A helical glutamate stood out at the site on the target, a glutaredoxin domain-containing protein from Bacillariophyta: both CDR1 and CDR2 of the starting nanobody converged on it. All structures here were computed, and every effect on binding is a prediction, not a measurement.

Target sequence: MSEAKKLIVLVSNGCHDRTQSSNQEKAQSWFLSRKVPMIIVDGMDANQREKRNELFEISGIRGNYPQFFFEDKEGSISFFGSFEKIEQLNETSGLPAEVLAQHPEIETWEKVFGSVVESFE

Starting nanobody, numbered sequentially along its chain: QVQLQESGGGLVQPGGSLRLSCAASGSILGLNAPGWYRQPPGKQREWVATILRSGRTLYADSVKGRFAISRDNAKNTVYLQMNDLKPEDTAVYYCNAIQGSIRSWGQGTQVTVSS

In silico complex, binder last:
């Protein structure tokens, strides 16, 4: 059983990059439809600048959105990946149970996000 | 909706080879988990092989080492190379892929392995 964690999604609500904007929308839609709670950090929000800079330091990536992080109960934040990682998980979540049973090494949406919570108890 | 059309089926002797093609009506780069299923006579459709967006290939145990799935992005086509064919490989073979939330199937191509 995986330890409880929070999902942090770093986005930019700027309009200049259509690919990144589309990727943000896709990822959020996938999390919403699967009822995975998200903490949204908007890189364009002046009130969240310090948090954004902290996340950039953790990932080593600046100006490439979206980015995905996990926060544990101790408040430690780790970088999970960029949109490509989420897209791969979305693909494997659509594999039939027969396929997944024959390939237990495949990382799946449930294994990764099944322990995500809105708040720690 | 993407349309999928299989070709390359036929009659072949045991030990023989066939290559199936699955032509997509649009770009396969936007498709998730394109792959092959088959329906043997009197049995339910079963999974055969899948090629993931990363290029990783997955096979059912019954075909590992004999079948190879591949794709040609420029031709929007997915292939299934079938070697060392056995009578139990006799089936209608279906191409399958997901576009968005919708799973699409081809019409199928018959493969018969018989002496």
């Amino acid at each position: 059983m995986s330890e409880a964690k929070k999902l942090i999604v770093l986005v930019s609500n700027g309009c200049h990059d259509r690919t990144q904007s589309s990727n943000q929308e896709k990822a959020q839609s996938w999390f919403l439809s699967r009822k995975v709670p998200m903490i949204i950090v908007d890189g364009m929000d002046a009130n969240q600048r310090e948090k954004r800079n902290e996340l950039f330091e953790i990932s080593g990536i600046r100006g490439n959105y979206p980015q995905f992080f996990f926060e544990d109960k101790e408040g430690s934040i780790s970088f999970f990946g960029s949109f490509e990682k989420i897209e791969q998980l979305n693909e494997t979540s659509g594999l039939p149970a027969e396929v997944l049973a024959q390939h237990p090494e495949i990382e799946t949406w449930e294994k990764v996000f099944g322990s995500v919570v809105e708040s720690f108890e | 909706q993407v349309q999928l059309q299989e070709s390359g089926g036929g009659l072949v002797q045991p030990g023989g080879s066939l290559r199936l093609s699955c032509a997509a009506s649009g770009s396969i780069l936007g498709l998730n988990a394109p792959g092959w299923y088959r329906q043997p006579p009197g049995k339910q459709r079963e999974w055969v092989a899948t090629i993931l967006r990363s290029g990783r290939t997955l096979y059912a145990d019954s075909v590992k080492g004999r079948f190879a799935i591949s794709r040609d992005n420029a031709k929007n086509t997915v292939y299934l190379q079938m070697n060392d064919l056995k009578p139990e490989d006799t089936a209608v073979y279906y191409c399958n892929a997901i576009q968005g939330s919708i799973r699409s199937w081809g019409q199928g191509t018959q493969v018969t392995v018989s002496s």

That glutamate, E91, met the binder's N32, A33, L52 and R53. Binder R53 and R56 formed salt bridges with target E87 and E105, respectively. Binder W47 rested on target V99, L58 lay against target H103 and I106, and R103 hydrogen-bonded to the backbone of target G94.

The first candidate carried P34V in CDR1, a predicted gain for binding. Neither proline nor valine kept a steady contact with the target, but the pose shifted. Binder Y37 reached target E98 and S54 gained a backbone hydrogen bond to target E91, while N32 and A33 left E91 and R53 stopped packing against target E87. Removing proline's backbone constraint may have let the binder settle differently. This became the running best.

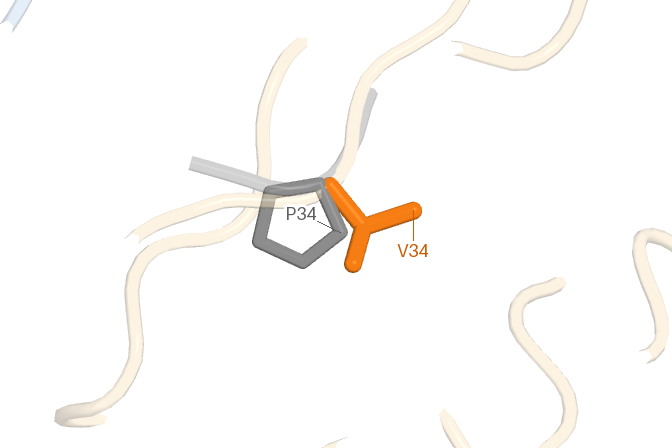
P34V, with the old side chain gray and the new one orange; target residues, blue in close-ups, are too distant to be drawn here. These views use one predicted model apiece and draw its polar contacts as dashes; a bond that most other predictions lack is treated as absent in the text.

G100D, S101Y and R103H, all in CDR3, were modelled as a probable improvement. Positions 100 and 101 had lacked steady contacts. Now D100 formed a salt bridge with target R34, and Y101 lay against target R34, S93 and G94, hydrogen-bonding to S93 and E110. Binder H103 stayed on target P96, exchanging arginine's salt bridge with target E98 for a hydrogen bond to the G94 backbone. Binder N32 engaged target N90 and E91, and W47 bonded to E98 as Y37 withdrew. The credit could not be divided, and all three changes entered the running best.

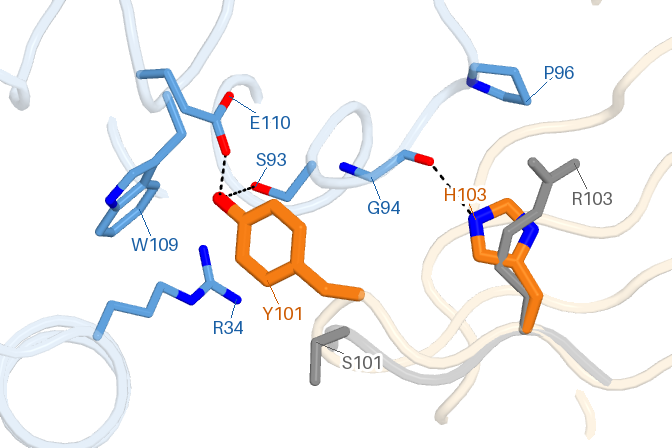
S101Y and R103H beside target R34, S93, G94, P96 and E110.

According to the model, R56Y and Y59P in CDR2, with Y101S in CDR3, likely diminished binding greatly. Y56 only grazed target E105, where arginine had made a salt bridge. S101 kept the hydrogen bond to target S93 but lost the ring's packing and the bond to E110. P59 preserved a backbone hydrogen bond to target H103. The losses at 56 and 101 were plausible causes, and the candidate was set aside.

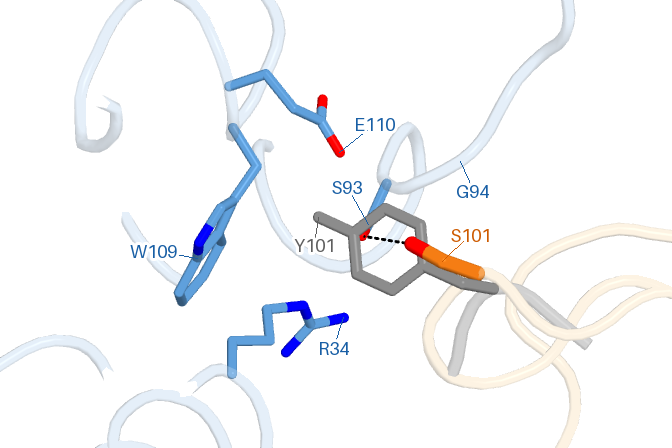
Y101S among target R34, S93, G94 and E110.

The CDR3 changes Q99R, D100E and H103Q amounted to a predicted loss for binding. Position 99 had no steady contact either way. E100 kept its charge but, a methylene longer, hydrogen-bonded to target S33 instead of pairing with R34. Q103 merely brushed target G94 and P96, which histidine had held. Geometry seemed to matter alongside polarity, and the running best stood.

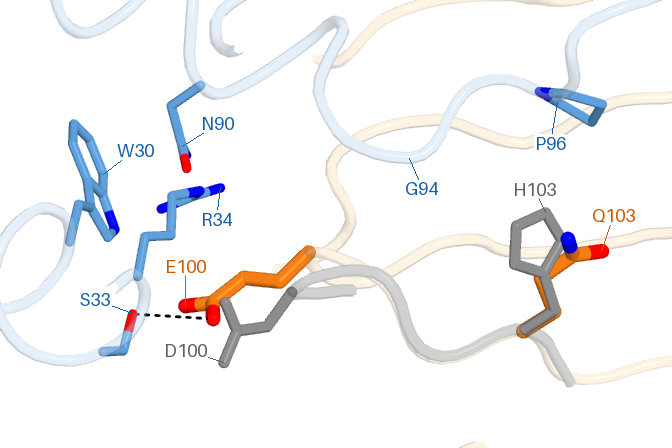
D100E and H103Q near target S33, R34, G94 and P96.

Y101R alone, in CDR3, was computed to be a probable impairment and was not kept. Arginine still lay against target R34, S93 and G94 and bonded to S93, but it lost the bond to E110 and brought a positive charge close to R34. Binder I98 also slipped off G94. A neutral ring appeared to be a better neighbour for the target's arginine.

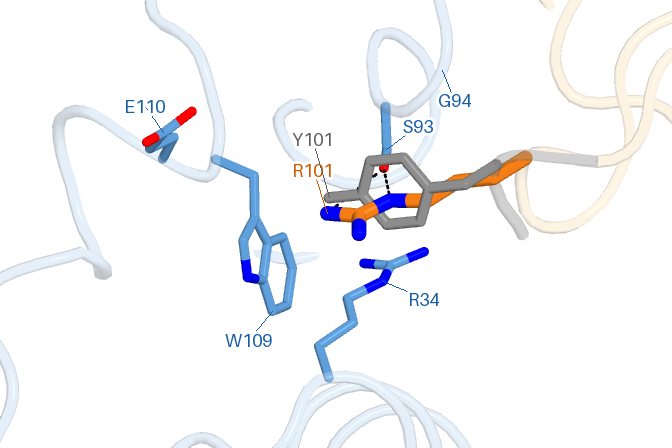
Y101R with target R34, S93, G94 and E110.

The model suggested that S54K in CDR2, with I98H and D100N in CDR3, weakened binding sharply. K54 gave up serine's side-chain hydrogen bond to target E91 but, like binder R53, gained a salt bridge to E87. H98 kept the packing on target G94 and L95 and added a bond to the S93 backbone. Neutral N100 lost the salt bridge to target R34, and binder L52 left L95. The new polar contacts apparently did not repay these losses, and nothing was carried forward.

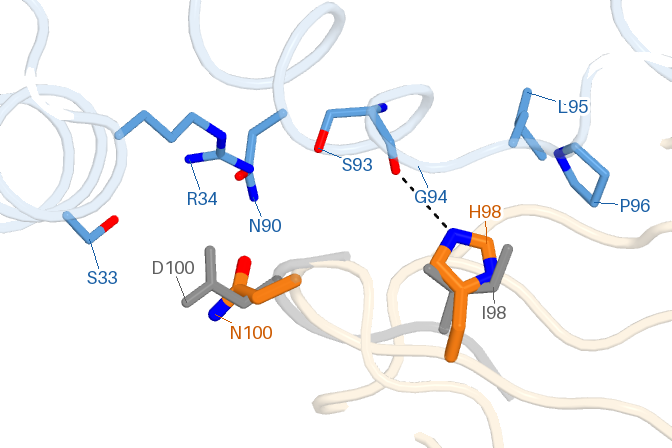
I98H and D100N beside target R34, N90, S93, G94 and L95.

N32Q, R56S and Y101K, one in each CDR, were a large predicted loss and were discarded. Q32 bonded to the backbone of target E91 in place of N90, while S56 and K101 held no steady contact at all. Binder I98 also left target G94 and L95, and D100 parted from target R34, suggesting that the grip of CDR3 had loosened well beyond the changed residue.

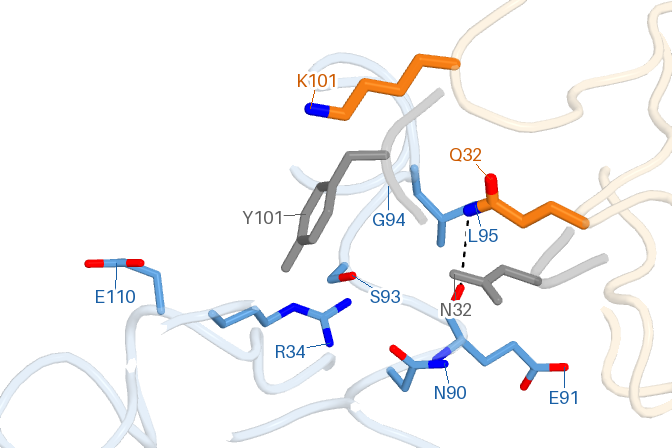
N32Q and Y101K with target R34, N90, E91, S93 and G94.

For N32P, R53N and Y101R, again spanning the CDRs, the prediction was a probable severe impairment. P32 touched target E91 but lacked the bond to N90. N53 removed a positive charge near target K26 and made a backbone hydrogen bond to E91. R101 lay against target R34, like charge beside like, and binder D100 lost its salt bridge there. This echoed Y101R alone, though the other changes may have added to the cost. None was kept.

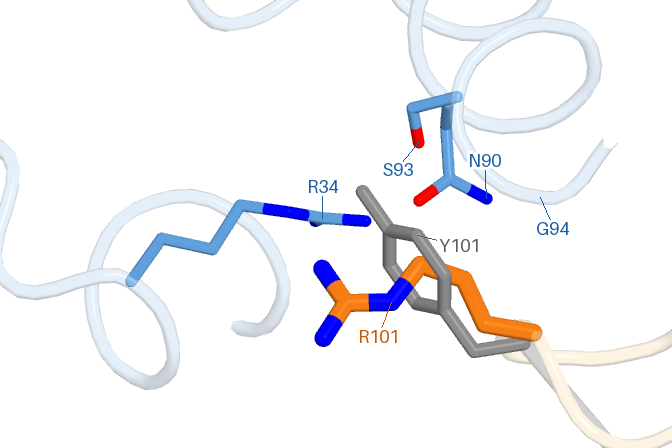
Y101R near target R34, N90, S93 and G94.

Going by the model, D100Y in CDR3 likely diminished binding. Tyrosine packed against target W30 and R34 and hydrogen-bonded to W30, but the salt bridge with R34 was gone. This single change suggested that the charge pair was worth more than added aromatic surface, consistent with the E100 and N100 candidates. Aspartate stayed.

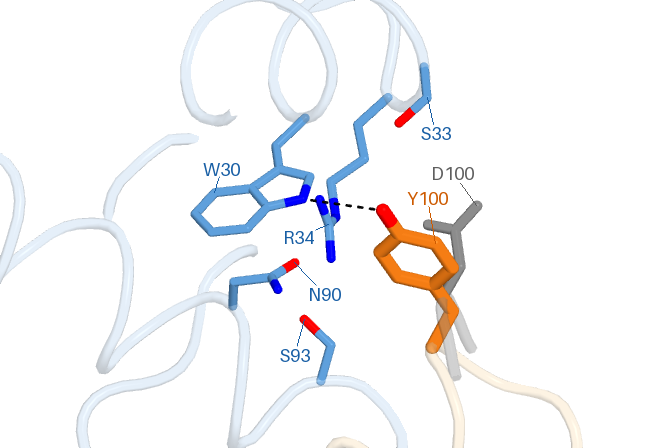
D100Y beside target W30, S33 and R34.

Y59R in CDR2, with I98M and H103F in CDR3, came out as a heavy loss for predicted binding. R59 retained the backbone bond to target H103, and M98 covered target G94 and L95 as isoleucine had. F103 stayed on target P96 but, lacking histidine's ring nitrogens, lost the bond to the G94 backbone. That difference did not clearly explain so large a drop. The running best was unchanged.

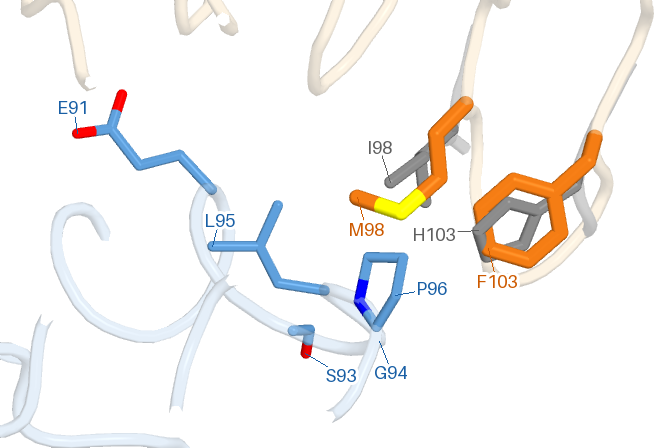
I98M and H103F with target G94, L95 and P96.

R53Y in CDR2 was a probable wash in the model. It replaced an arginine lying near the like charge of target K26 with a ring resting on target E87. Relieving that apparent repulsion did not guarantee a gain, and the change was not adopted.

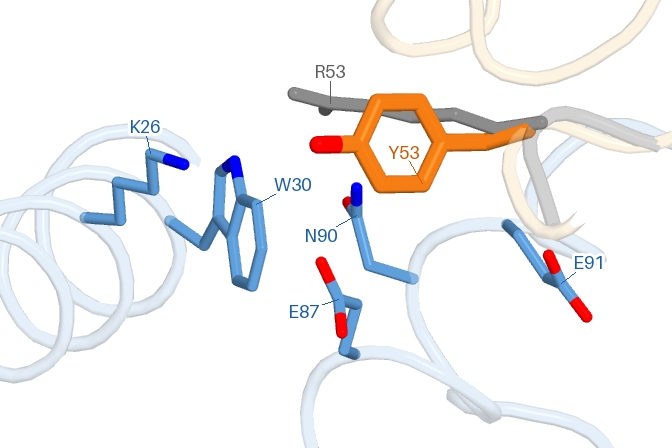
R53Y near target K26, E87 and E91.

The model indicated that L58F in CDR2, with I98R and Y101F in CDR3, likely reduced binding steeply. The pose shifted. F58 added target L95 and V99 to its neighbours, while R98 left L95 and brought its charge near target R34. F101, without a hydroxyl, lost the bonds to target S93 and E110 and settled among W30, R34, N90 and W109. Binder N32 and W47 lost their hydrogen bonds to target N90 and E98. Broader packing seemed a poor exchange for the earlier arrangement, and the candidate was dropped.

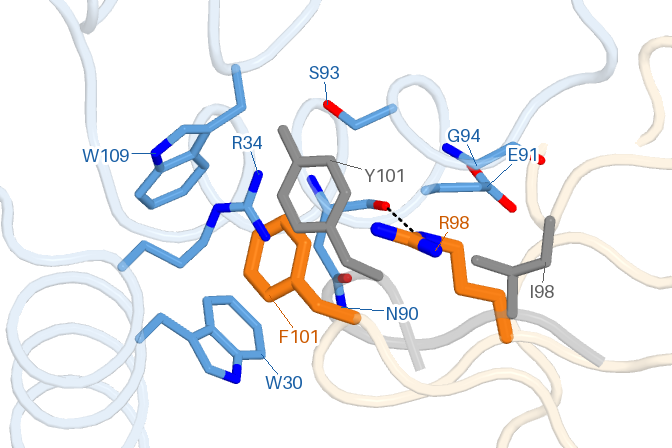
Y101F and I98R among target W30, R34, N90, G94 and W109.

N32L in CDR1 was, by prediction, a large loss for binding. Leucine still touched target E91 but had no amide to bond with the N90 backbone. Although binder R53 gained a backbone bond to E91, S54 lost its side-chain bond there, framework D61 lost its bond to target Q102, and I98 left target G94. Asparagine, which was retained, may have helped seat the wider interface.

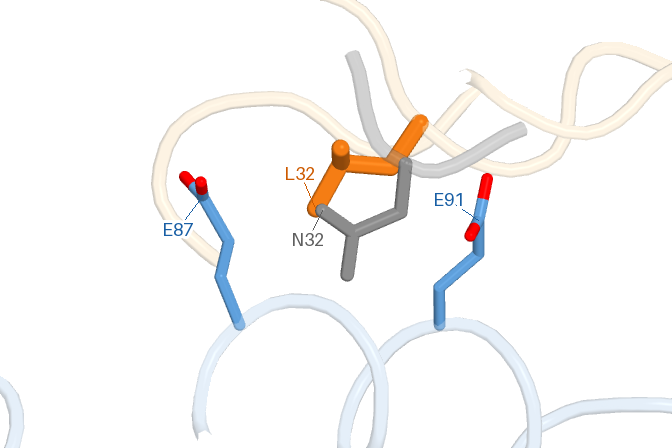
N32L beside target E87 and E91.

L58F alone, in CDR2, was modelled as a probable major impairment. Phenylalanine kept leucine's contacts with target H103 and I106 and added V99. However, framework W47 moved from target H103 to P96 and lost its backbone bond to E98, while binder Y59 lost its own to target H103. Both F58 candidates lacked the W47 bond, suggesting that the larger ring crowded its neighbours. Leucine remained.

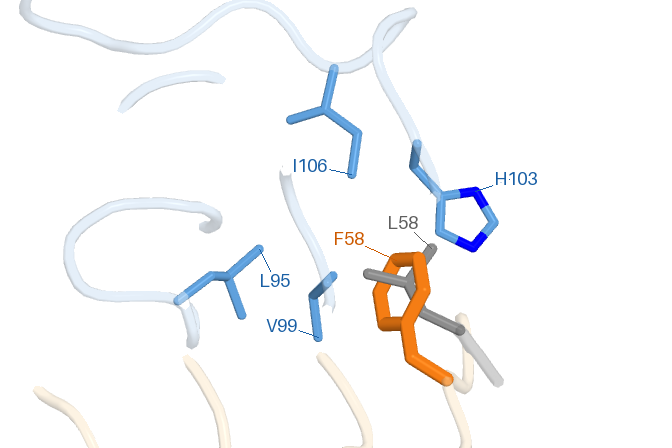
L58F with target L95, V99, H103 and I106.

On the model's evidence, L52V in CDR2 likely diminished binding. The shorter valine still met target E91 but no longer reached L95. A new salt bridge between binder R53 and target E87 apparently did not make up for that hydrophobic contact, and the running best held.

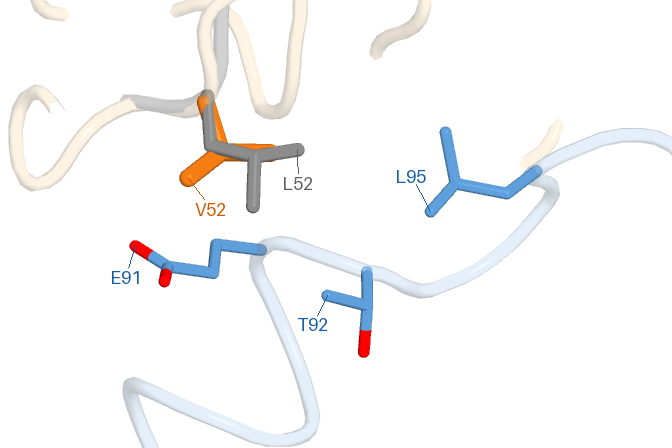
L52V beside target E91, T92 and L95.

R53Q in CDR2 counted as a predicted gain for binding. It removed the positive charge near target K26 and added a backbone hydrogen bond to E91. Since tyrosine had removed the same charge without benefit, the bond or glutamine's fit probably contributed; N53 had made such a bond too, but other changes obscured its effect. Binder N32 lost its bond to target N90, so that bond alone was unlikely to explain the cost of N32L. R53Q joined the running best.

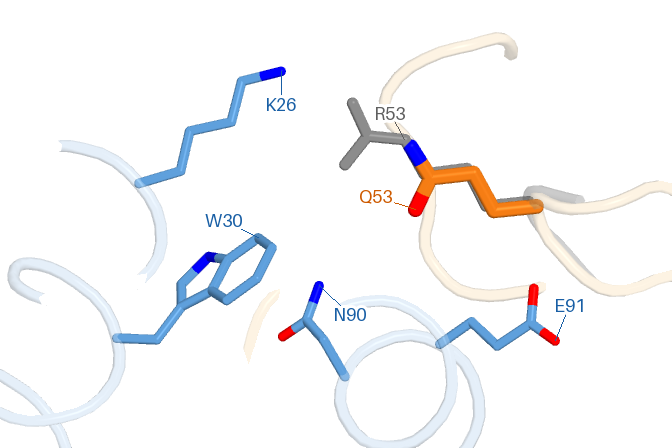
R53Q near target K26, W30, N90 and E91.

The best design overall carried P34V, R53Q, G100D, S101Y and R103H. It was predicted to bind far better than the start, with a confidently modelled interface.

Final sequence: QVQLQESGGGLVQPGGSLRLSCAASGSILGLNAVGWYRQPPGKQREWVATILQSGRTLYADSVKGRFAISRDNAKNTVYLQMNDLKPEDTAVYYCNAIQDYIHSWGQGTQVTVSS

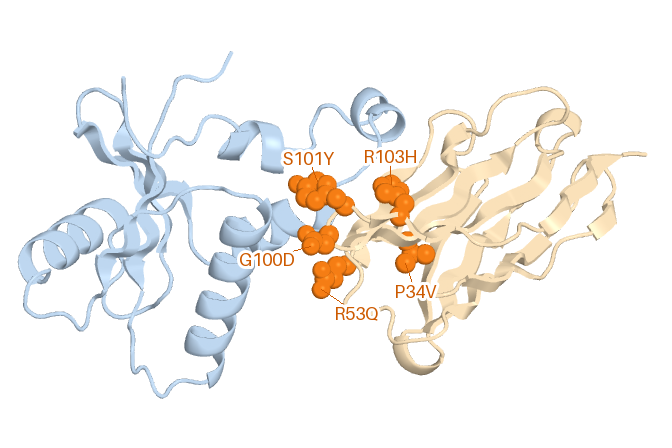
The whole final complex, with the target pale blue, the binder pale orange and side chains that differ from the start as orange spheres.

The predictions favored a binder that held three neighbouring parts of this target. Around target R34, E110 and the S93 to P96 loop, they favored a short acid at binder position 100, a neutral ring with a hydroxyl at 101 and, less certainly because neither was changed alone, isoleucine at 98 and histidine at 103. Around target E91, they favored the binder's neutral polar N32, Q53 and S54, with L52 long enough to reach target L95 and V34 apparently helping indirectly. Along target E98 to I106, binder W47 and L58 supplied packing, W47, Y59 and D61 made backbone hydrogen bonds, and R56 paired with target E105.

The predictions disfavored positive charge beside target R34, loss of the salt bridge to it, leucine at binder position 32, a shorter side chain at 52 and a bulky ring at 58.